An arginine in a loop near the C terminus marks one edge of the binding site on the target, a bacterial DUF2442 domain-containing protein. Beside it, strands present leucine and isoleucine side chains among polar neighbours. Variants of an antibody Fv were ranked against this surface, each made from and compared with the running best. All structures and binding outcomes were computed rather than measured.

Target sequence: MFYKIKNVNLLSEYNLLIEFQNNVKKIYDVKPLIEKYSSFKDLINIKGLFKQVKIDKGGYGISWNDNIDLSCNTLWNEGRLI

Starting Fv: VH: QVQLVQSGAEVKKPGASVKVSCKAFGYTFTSYFMHWVRQAPGQGLEWVGWIIITVGYTNYAQKFQGRVTMTRDTSISTAYMELSRLRSDDTAVYYCARSLPEGSGMFSPGYWGQGTMVTVSS VL: DIQMTQSPSSVSASVGDRVTIACRASQSISNELNWYQQRPGKAPQLLIYAATNLQSGVPSRFSGSGSGTDFTLTINSLQPEDFATYYCQQSLYRLVTFGGGTKLEIK

Here is the predicted structure of the unmutated complex.
Amino acid sequence: MFYKIKNVNLLSEYNLLIEFQNNVKKIYDVKPLIEKYSSFKDLINIKGLFKQVKIDKGGYGISWNDNIDLSCNTLWNEGRLI
Amino acid sequence: QVQLVQSGAEVKKPGASVKVSCKAFGYTFTSYFMHWVRQAPGQGLEWVGWIIITVGYTNYAQKFQGRVTMTRDTSISTAYMELSRLRSDDTAVYYCARSLPEGSGMFSPGYWGQGTMVTVSS
Amino acid sequence: DIQMTQSPSSVSASVGDRVTIACRASQSISNELNWYQQRPGKAPQLLIYAATNLQSGVPSRFSGSGSGTDFTLTINSLQPEDFATYYCQQSLYRLVTFGGGTKLEIK
Repeated sequence: MFYKIKNVNLLSEYNLLIEFQNNVKKIYDVKPLIEKYSSFKDLINIKGLFKQVKIDKGGYGISWNDNIDLSCNTLWNEGRLI
Repeated sequence: QVQLVQSGAEVKKPGASVKVSCKAFGYTFTSYFMHWVRQAPGQGLEWVGWIIITVGYTNYAQKFQGRVTMTRDTSISTAYMELSRLRSDDTAVYYCARSLPEGSGMFSPGYWGQGTMVTVSS
Repeated sequence: DIQMTQSPSSVSASVGDRVTIACRASQSISNELNWYQQRPGKAPQLLIYAATNLQSGVPSRFSGSGSGTDFTLTINSLQPEDFATYYCQQSLYRLVTFGGGTKLEIK
């Protein structure tokens, strides 16, 4: 089971505000992934890349580029409910 | 560098409403939560609620549900708290406070305004 | 809601003393505990976040410890400017709660 992503907004320090189609909102902190995975380090190292996040077609995830993405299930299961 | 400047003191009668403003300087206003916290004379801190500035989504303490409205105007970097149907026990200093920037810091009032005294008396 | 209980409600101490202030959460909040200082007539100031991290500009004589339900603020070598009320606050849950405060009086 997964919940499609309706909106993504940027917050401070690599946090994302995620709204799901069922109107649940969660905060997801990308910084642990940036520290752990070399592909995610580009979000810090490439000027402006973090701000370019887009919702994937159909709402199944978000992407910054072809190499950096997160699934809707990851955002749902690991995000902090607000 | 981060600075929050609140509107001046208010004197109100029971049953009236008050709207307190909080103007932000020195940071990206839309990136943070704004908390509102009050303190009655001689009493402790009481959380009223928060607003997510970028989207306007709010969460209020249960005792204020139905009486408080938090808003913002991003064009002037200003947050507002309006409290209606005032009672004498709403007499307090009302503070705005910006959230901390990191991870779980969104539920952490980090940088505080100077406070606004609201006095409710007949 | 999570209840935050502080003890003692007040304490008197001398300059140079070591003071400890306790905060207990009604359920586990992991390390999601902040400490604030409020000097008379002033807005609160953040001292410590995430139980143990000193906020920028806070003197090193302040320290925090604990996790789960039991937390402690320690002031080593108390100074005259430390006369204030201290509050704990949980940051784990979206409905924020503060402790009742501990008033520190300097003799």

Numbering is sequential along each chain, not an antibody scheme. In the starting model, the target's Arg80 met light-chain Glu32 and Ser91 and heavy-chain Phe107. Heavy-chain loops covered the strands, contacting target residues that included Ser12, Leu17, Lys25 and Ile27.

## Trial 1: Positions 57 and 102

The binder with heavy-chain Tyr57Ala/Glu102Asp was predicted to bind about as avidly as the start, which remained the running best. Alanine gave up the tyrosine's packing against target Lys25, while aspartate, like glutamate, only grazed the target. New hydrogen bonds from the binder's backbone to target Asn15 and Arg80 may have compensated.

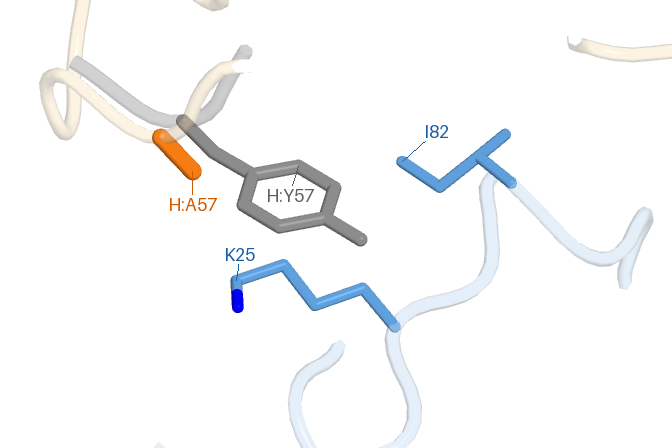
Heavy-chain Tyr57Ala near target Lys25 and Ile82, with the old side chain gray, the new one orange and target residues blue. Each close-up shows one of several predicted models, with close polar atoms joined by dashes; a bond that most other predictions lack is treated as absent in the text.

## Trial 2: Positions 103 and 104

For the heavy-chain Gly103Asn/Ser104Ile variant, predicted affinity fell. The original CDR-H3 residues only brushed target Asn15, Asp29 and Arg80, and the variant could not be placed reliably, so contacts did not explain the loss.

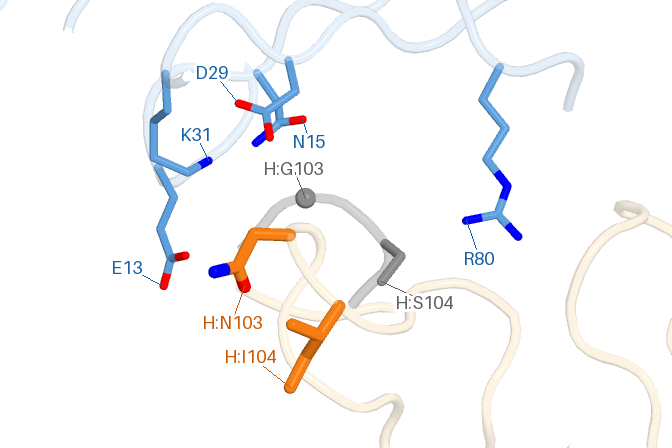
Heavy-chain Gly103Asn/Ser104Ile near target Asn15, Asp29 and Arg80.

## Trial 3: Positions 52 and 57

When heavy-chain Ile52Tyr/Tyr57Thr was applied, computed binding went down. The original CDR-H2 residues had rested against target Leu17 and Lys25, respectively. A tyrosine may have been too bulky beside Leu17, but no dependable model of the complex emerged to show this.

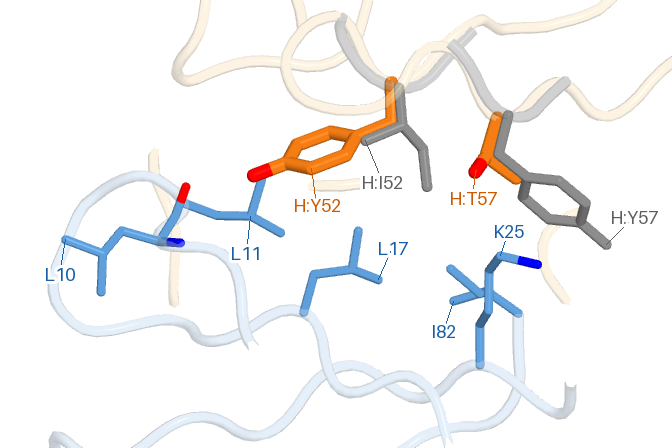
Heavy-chain Ile52Tyr/Tyr57Thr, laid onto the earlier design's pose, near target Leu17 and Lys25.

## Trial 4: Positions 31 and 57

In the presence of heavy-chain Ser31Gly/Tyr57Lys, predicted binding was greatly diminished. Ser31 had lain against target Ser12, their backbones hydrogen-bonded. The variant's placement was uncertain, but glycine would offer less packing there, and lysine would bring a like charge toward target Lys25.

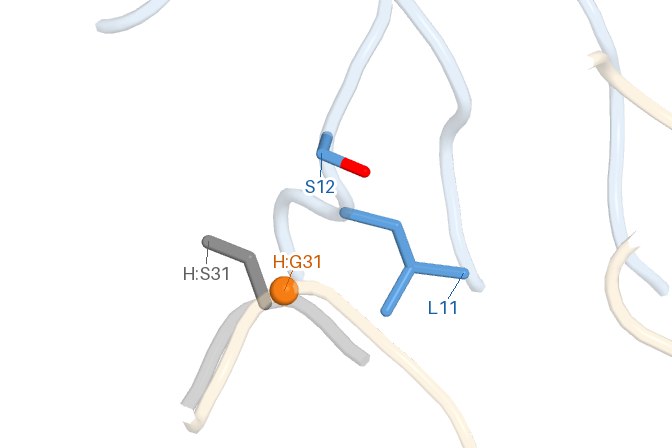
Heavy-chain Ser31Gly beside target Leu11 and Ser12.

## Trial 5: Positions 31, 52 and 101

For binding to the target, heavy-chain Ser31Tyr/Ile52Met/Pro101Tyr was predicted to be detrimental. Both hydrogen-bond partners of target Ser12 became large aromatics, and the branched side chain against target Leu17 became flexible. Crowding was plausible, although the bound arrangement remained unresolved.

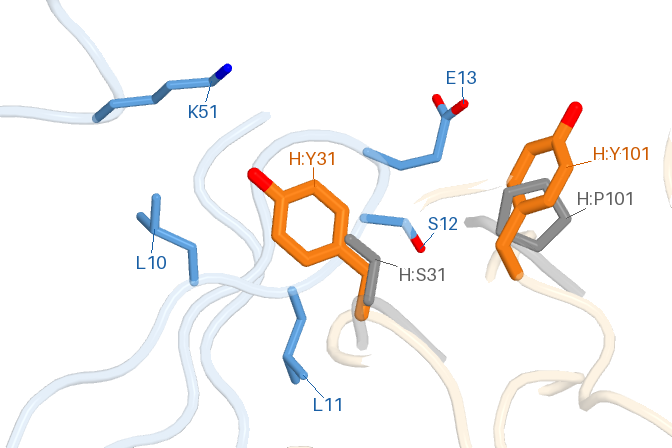
Heavy-chain Ser31Tyr/Pro101Tyr around target Leu11, Ser12 and Glu13.

## Trial 6: Positions 57 and 91

The binder with heavy-chain Tyr57Lys/light-chain Ser91Thr was expected to bind less avidly than the running best. The replaced residues had packed against target Lys25 and made a backbone hydrogen bond to target Arg80, respectively. No trustworthy pose resulted, but a second loss involving Lys57 was consistent with charge repulsion.

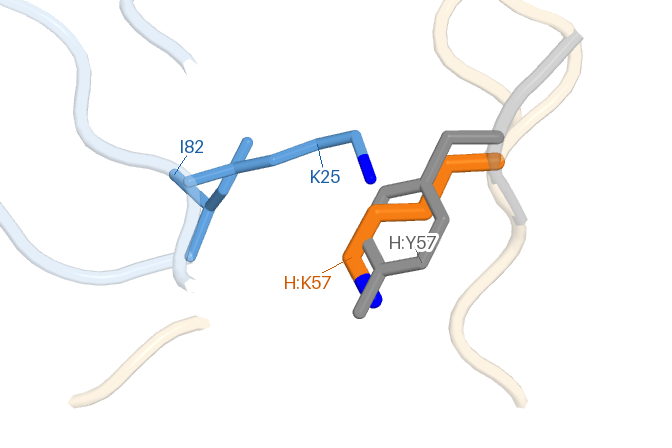
Heavy-chain Tyr57Lys near target Lys25 and Ile82.

## Trial 7: Positions 52 and 107

For the heavy-chain Ile52Leu/Phe107Asp variant, predicted affinity rose, and it became the running best. Leucine preserved the hydrophobic contact with target Leu17. Phenylalanine had lain against target Arg80 and Ile82; aspartate kept the arginine contact and added a salt bridge, while heavy-chain Phe33 picked up Ile82. Either charge pairing or repacking could have contributed.

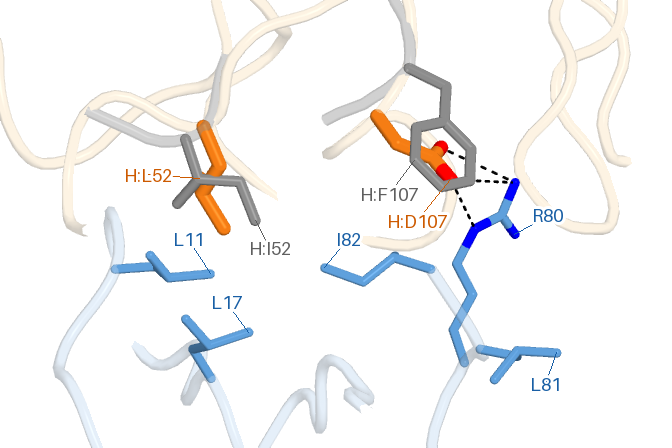
Heavy-chain Ile52Leu/Phe107Asp with target Leu17, Arg80 and Ile82.

## Trial 8: Positions 31 and 57 in a new background

When heavy-chain Ser31Gly/Tyr57Lys was applied to this design, computed binding dropped sharply. Ser31 had contacted target Leu11 and Ser12, and Tyr57 had hydrogen-bonded to target Glu19 while lying against Lys25. Repulsion between lysines again offered an explanation, though no reliable structure supported it.

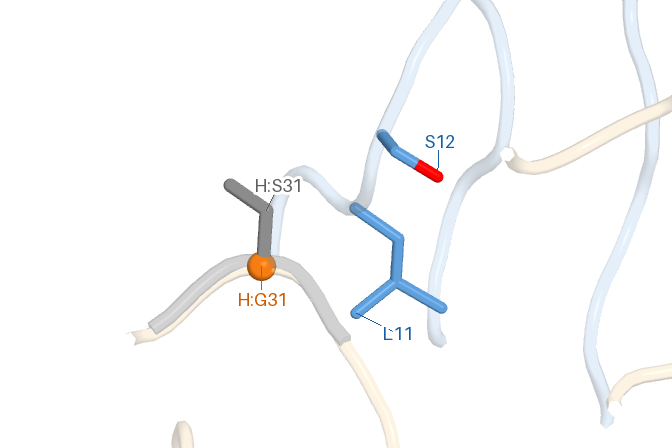
Heavy-chain Ser31Gly, laid onto the earlier design's pose, beside target Leu11 and Ser12.

## Trial 9: Positions 54 and 102

With heavy-chain Thr54Val/Glu102Gly, modelled binding appeared enhanced, and both mutations were carried forward. Valine kept threonine's contact with target Asn9 but not Leu11. Glutamate had formed a salt bridge with target Lys31, yet also lay close to the negatively charged Glu13. Glycine instead made a backbone hydrogen bond to target Ser12, replacing one from heavy-chain Pro101. Relief of repulsion may have outweighed the lost bridge.

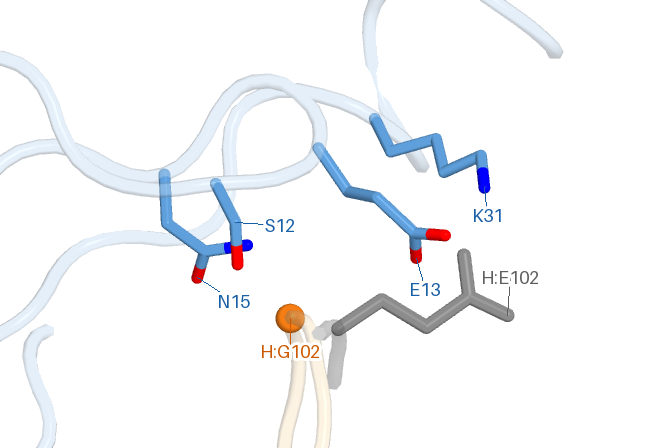
Heavy-chain Glu102Gly among target Ser12, Glu13 and Lys31.

## Trial 10: Positions 31 and 93

Heavy-chain Ser31Asp/light-chain Tyr93His was detrimental to predicted binding. Aspartate retained serine's contacts with target Leu11 and Ser12, and neither light-chain residue steadily engaged the target. The contacts left the decline unexplained.

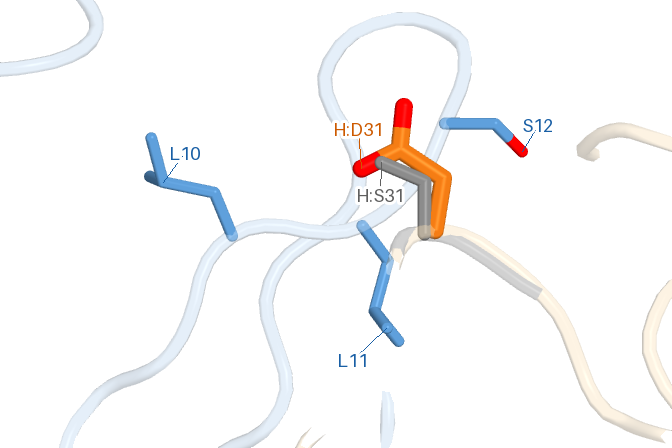
Heavy-chain Ser31Asp beside target Leu10, Leu11 and Ser12.

## Trial 11: Positions 57 and 91 revisited

The binder with heavy-chain Tyr57Ser/light-chain Ser91Gly was predicted to bind about as avidly as the running best and was not retained. Serine lost the hydrogen bond to target Glu19 and scarcely reached Lys25. Target Arg80 lost its bonds to light-chain residues 91 and 32, suggesting that these polar contacts added little net benefit.

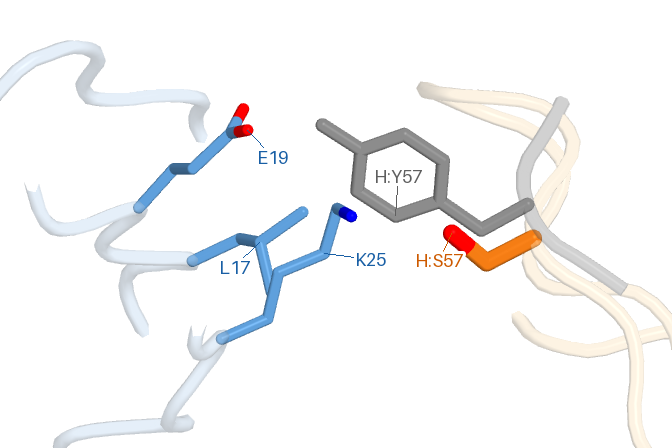
Heavy-chain Tyr57Ser near target Leu17, Glu19 and Lys25.

## Trial 12: Positions 103, 107 and 92

For the heavy-chain Gly103Tyr/Asp107Tyr variant with light-chain Leu92Tyr, predicted affinity rose, giving a new running best. Where glycine had made little contact, Tyr103 lay across target Ile27, Asp29 and Arg80, with backbone hydrogen bonds to Asn15 and Arg80. Tyr107 surrendered the salt bridge and only skimmed the target. Light-chain residue 92, previously unengaged, gained a backbone hydrogen bond to Arg80. No single tyrosine could be credited.

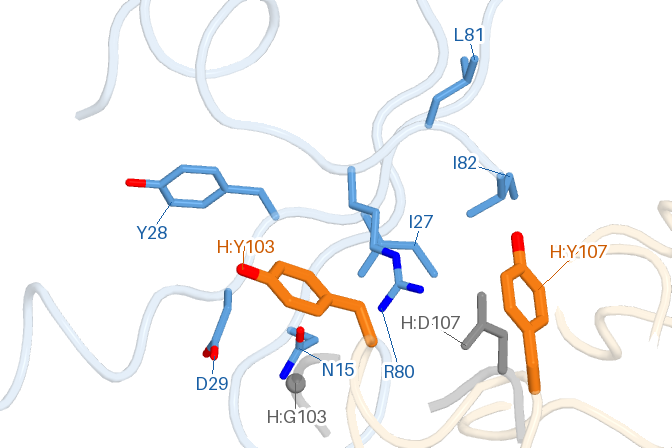
Heavy-chain Gly103Tyr/Asp107Tyr with target Asn15, Ile27, Asp29 and Arg80.

## Trial 13: Positions 31 and 32

When heavy-chain Ser31Thr/Tyr32Ser was applied, computed binding went down steeply. Threonine preserved the contacts with target Leu11 and Ser12, whereas residue 32 lost its hold on Ser12. Removal of the aromatic ring, which may also have supported CDR-H1, was the likelier cause, although it was not tested alone.

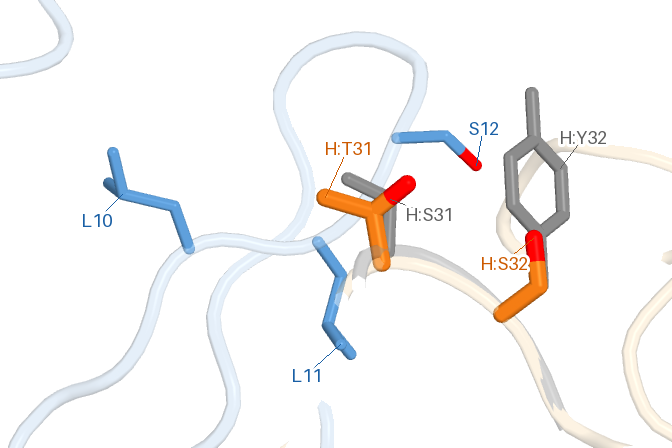
Heavy-chain Ser31Thr/Tyr32Ser beside target Leu11 and Ser12.

## Trial 14: Light-chain positions 32 and 92

In the presence of light-chain Glu32Gln/Tyr92Trp, modelled binding appeared essentially unaffected, and the running best stood. Neutral glutamine lost the salt bridge to target Arg80, again suggesting that it was dispensable. Tryptophan kept the backbone hydrogen bond to Arg80, an interaction that need not depend on one particular side chain.

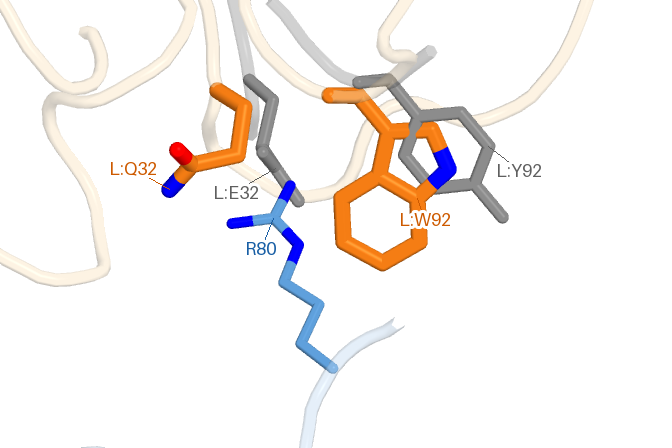
Light-chain Glu32Gln/Tyr92Trp around target Arg80.

## Trial 15: Positions 103 and 106

For predicted binding, heavy-chain Tyr103Gly/Met106Leu was roughly neutral, and it was not kept. Glycine lost the ring's packing but retained the backbone hydrogen bonds to target Asn15 and Arg80. Residue 106 moved from target Arg80 and Ile82 to Ile27, which heavy-chain Phe33 released. Either the Tyr103 ring mattered little or leucine compensated.

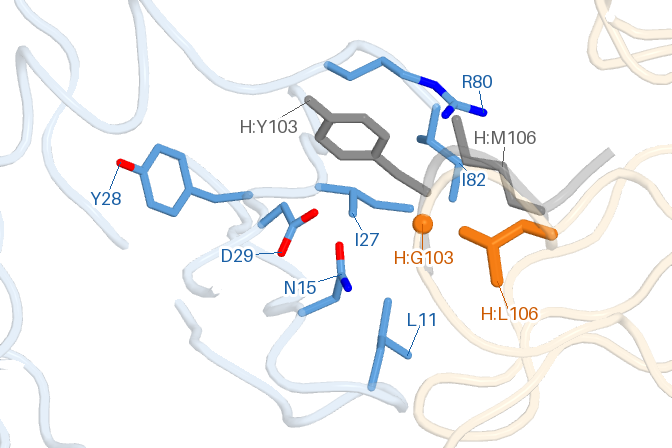
Heavy-chain Tyr103Gly/Met106Leu with target Asn15, Ile27, Arg80 and Ile82.

## Trial 16: Positions 57 and 103

The binder with heavy-chain Tyr57Asp/Tyr103Gly was expected to bind more avidly than the running best and replaced it. Aspartate lost tyrosine's contact with target Ile82 but stayed against Lys25, now forming a salt bridge. Gly103 retained only the backbone hydrogen bond to target Asn15. Because Tyr103Gly had just appeared in a neutral pair, the new charge pairing was the more plausible contributor, mirroring the losses with Lys57.

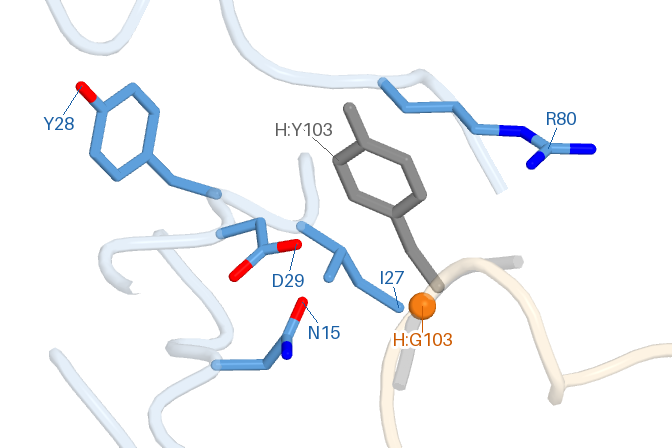
Heavy-chain Tyr103Gly near target Asn15, Ile27, Asp29 and Arg80.

## Trial 17: Positions 102 and 103

For the heavy-chain Gly102Ile/Gly103Leu variant, predicted affinity fell. Isoleucine kept the backbone hydrogen bond to target Ser12 and added packing against Leu11, Asn15 and Ile27. Leucine, however, lost the bond to target Asn15 and placed a hydrophobic group against the charged Asp29. The extra packing apparently did not repay that exchange, or possible strain from replacing two glycines.

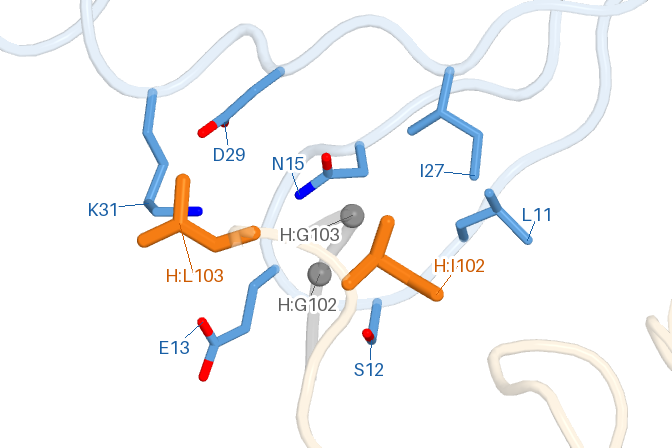
Heavy-chain Gly102Ile/Gly103Leu among target Ser12, Asn15, Ile27 and Asp29.

## Trial 18: Positions 31 and 53

When heavy-chain Ser31Gly/light-chain Asn53Ser was applied, computed binding stayed about flat, leaving the running best in place. Glycine lost serine's packing but still hydrogen-bonded to target Ser12 through its backbone, and light-chain residue 53 made no lasting contact in either form. This tolerance pointed to Tyr57Lys as the main liability in trials 4 and 8.

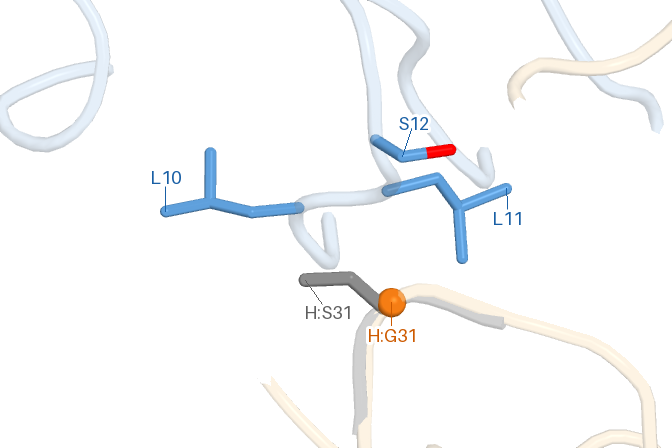
Heavy-chain Ser31Gly beside target Leu10, Leu11 and Ser12.

## The resulting interface

The best design overall came from trial 16, with a confidently modelled interface and predicted binding far better than that of the start. It carried heavy-chain Ile52Leu/Thr54Val/Tyr57Asp/Glu102Gly/Phe107Tyr and light-chain Leu92Tyr.

Final Fv: VH: QVQLVQSGAEVKKPGASVKVSCKAFGYTFTSYFMHWVRQAPGQGLEWVGWILIVVGDTNYAQKFQGRVTMTRDTSISTAYMELSRLRSDDTAVYYCARSLPGGSGMYSPGYWGQGTMVTVSS VL: DIQMTQSPSSVSASVGDRVTIACRASQSISNELNWYQQRPGKAPQLLIYAATNLQSGVPSRFSGSGSGTDFTLTINSLQPEDFATYYCQQSYYRLVTFGGGTKLEIK

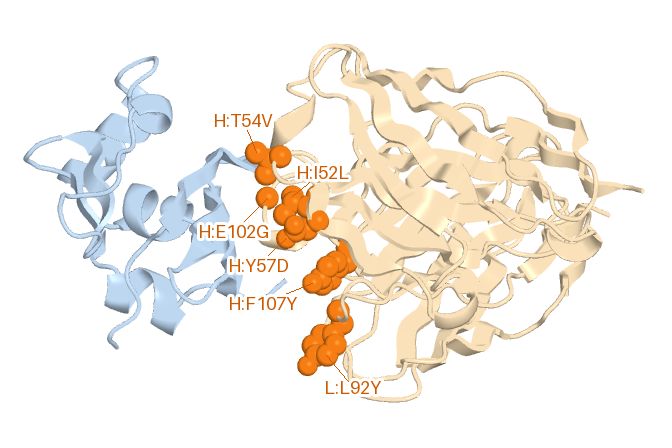
The whole final complex, with the target pale blue, the binder pale orange and side chains that differ from the start as orange spheres.

Along the target's strands, the predictions favored hydrophobic cover with a complementary charge beside it. In the heavy chain, this meant aliphatic residues at 52 and 55 against target Leu17, valine at 54 against Asn9, aromatics at 32 and 33 against Ser12 and Ile27, and aspartate at 57 facing Lys25. They also favored backbone hydrogen bonds from heavy-chain residues 31 and 102 to target Ser12, and from 103 to Asn15. Serine or glycine served at 31, glycine at 102, and glycine or tyrosine at 103. Target Arg80 was held by heavy-chain Met106, light-chain Glu32 and the backbone of an aromatic light-chain residue 92, although its salt bridges appeared expendable.

Because mutations were always combined, individual liabilities remained inferences. The predictions favored avoiding lysine at heavy-chain 57, loss of the heavy-chain Tyr32 ring, tyrosines at heavy-chain 31, 52 and 101, and bulky aliphatic side chains at both heavy-chain 102 and 103.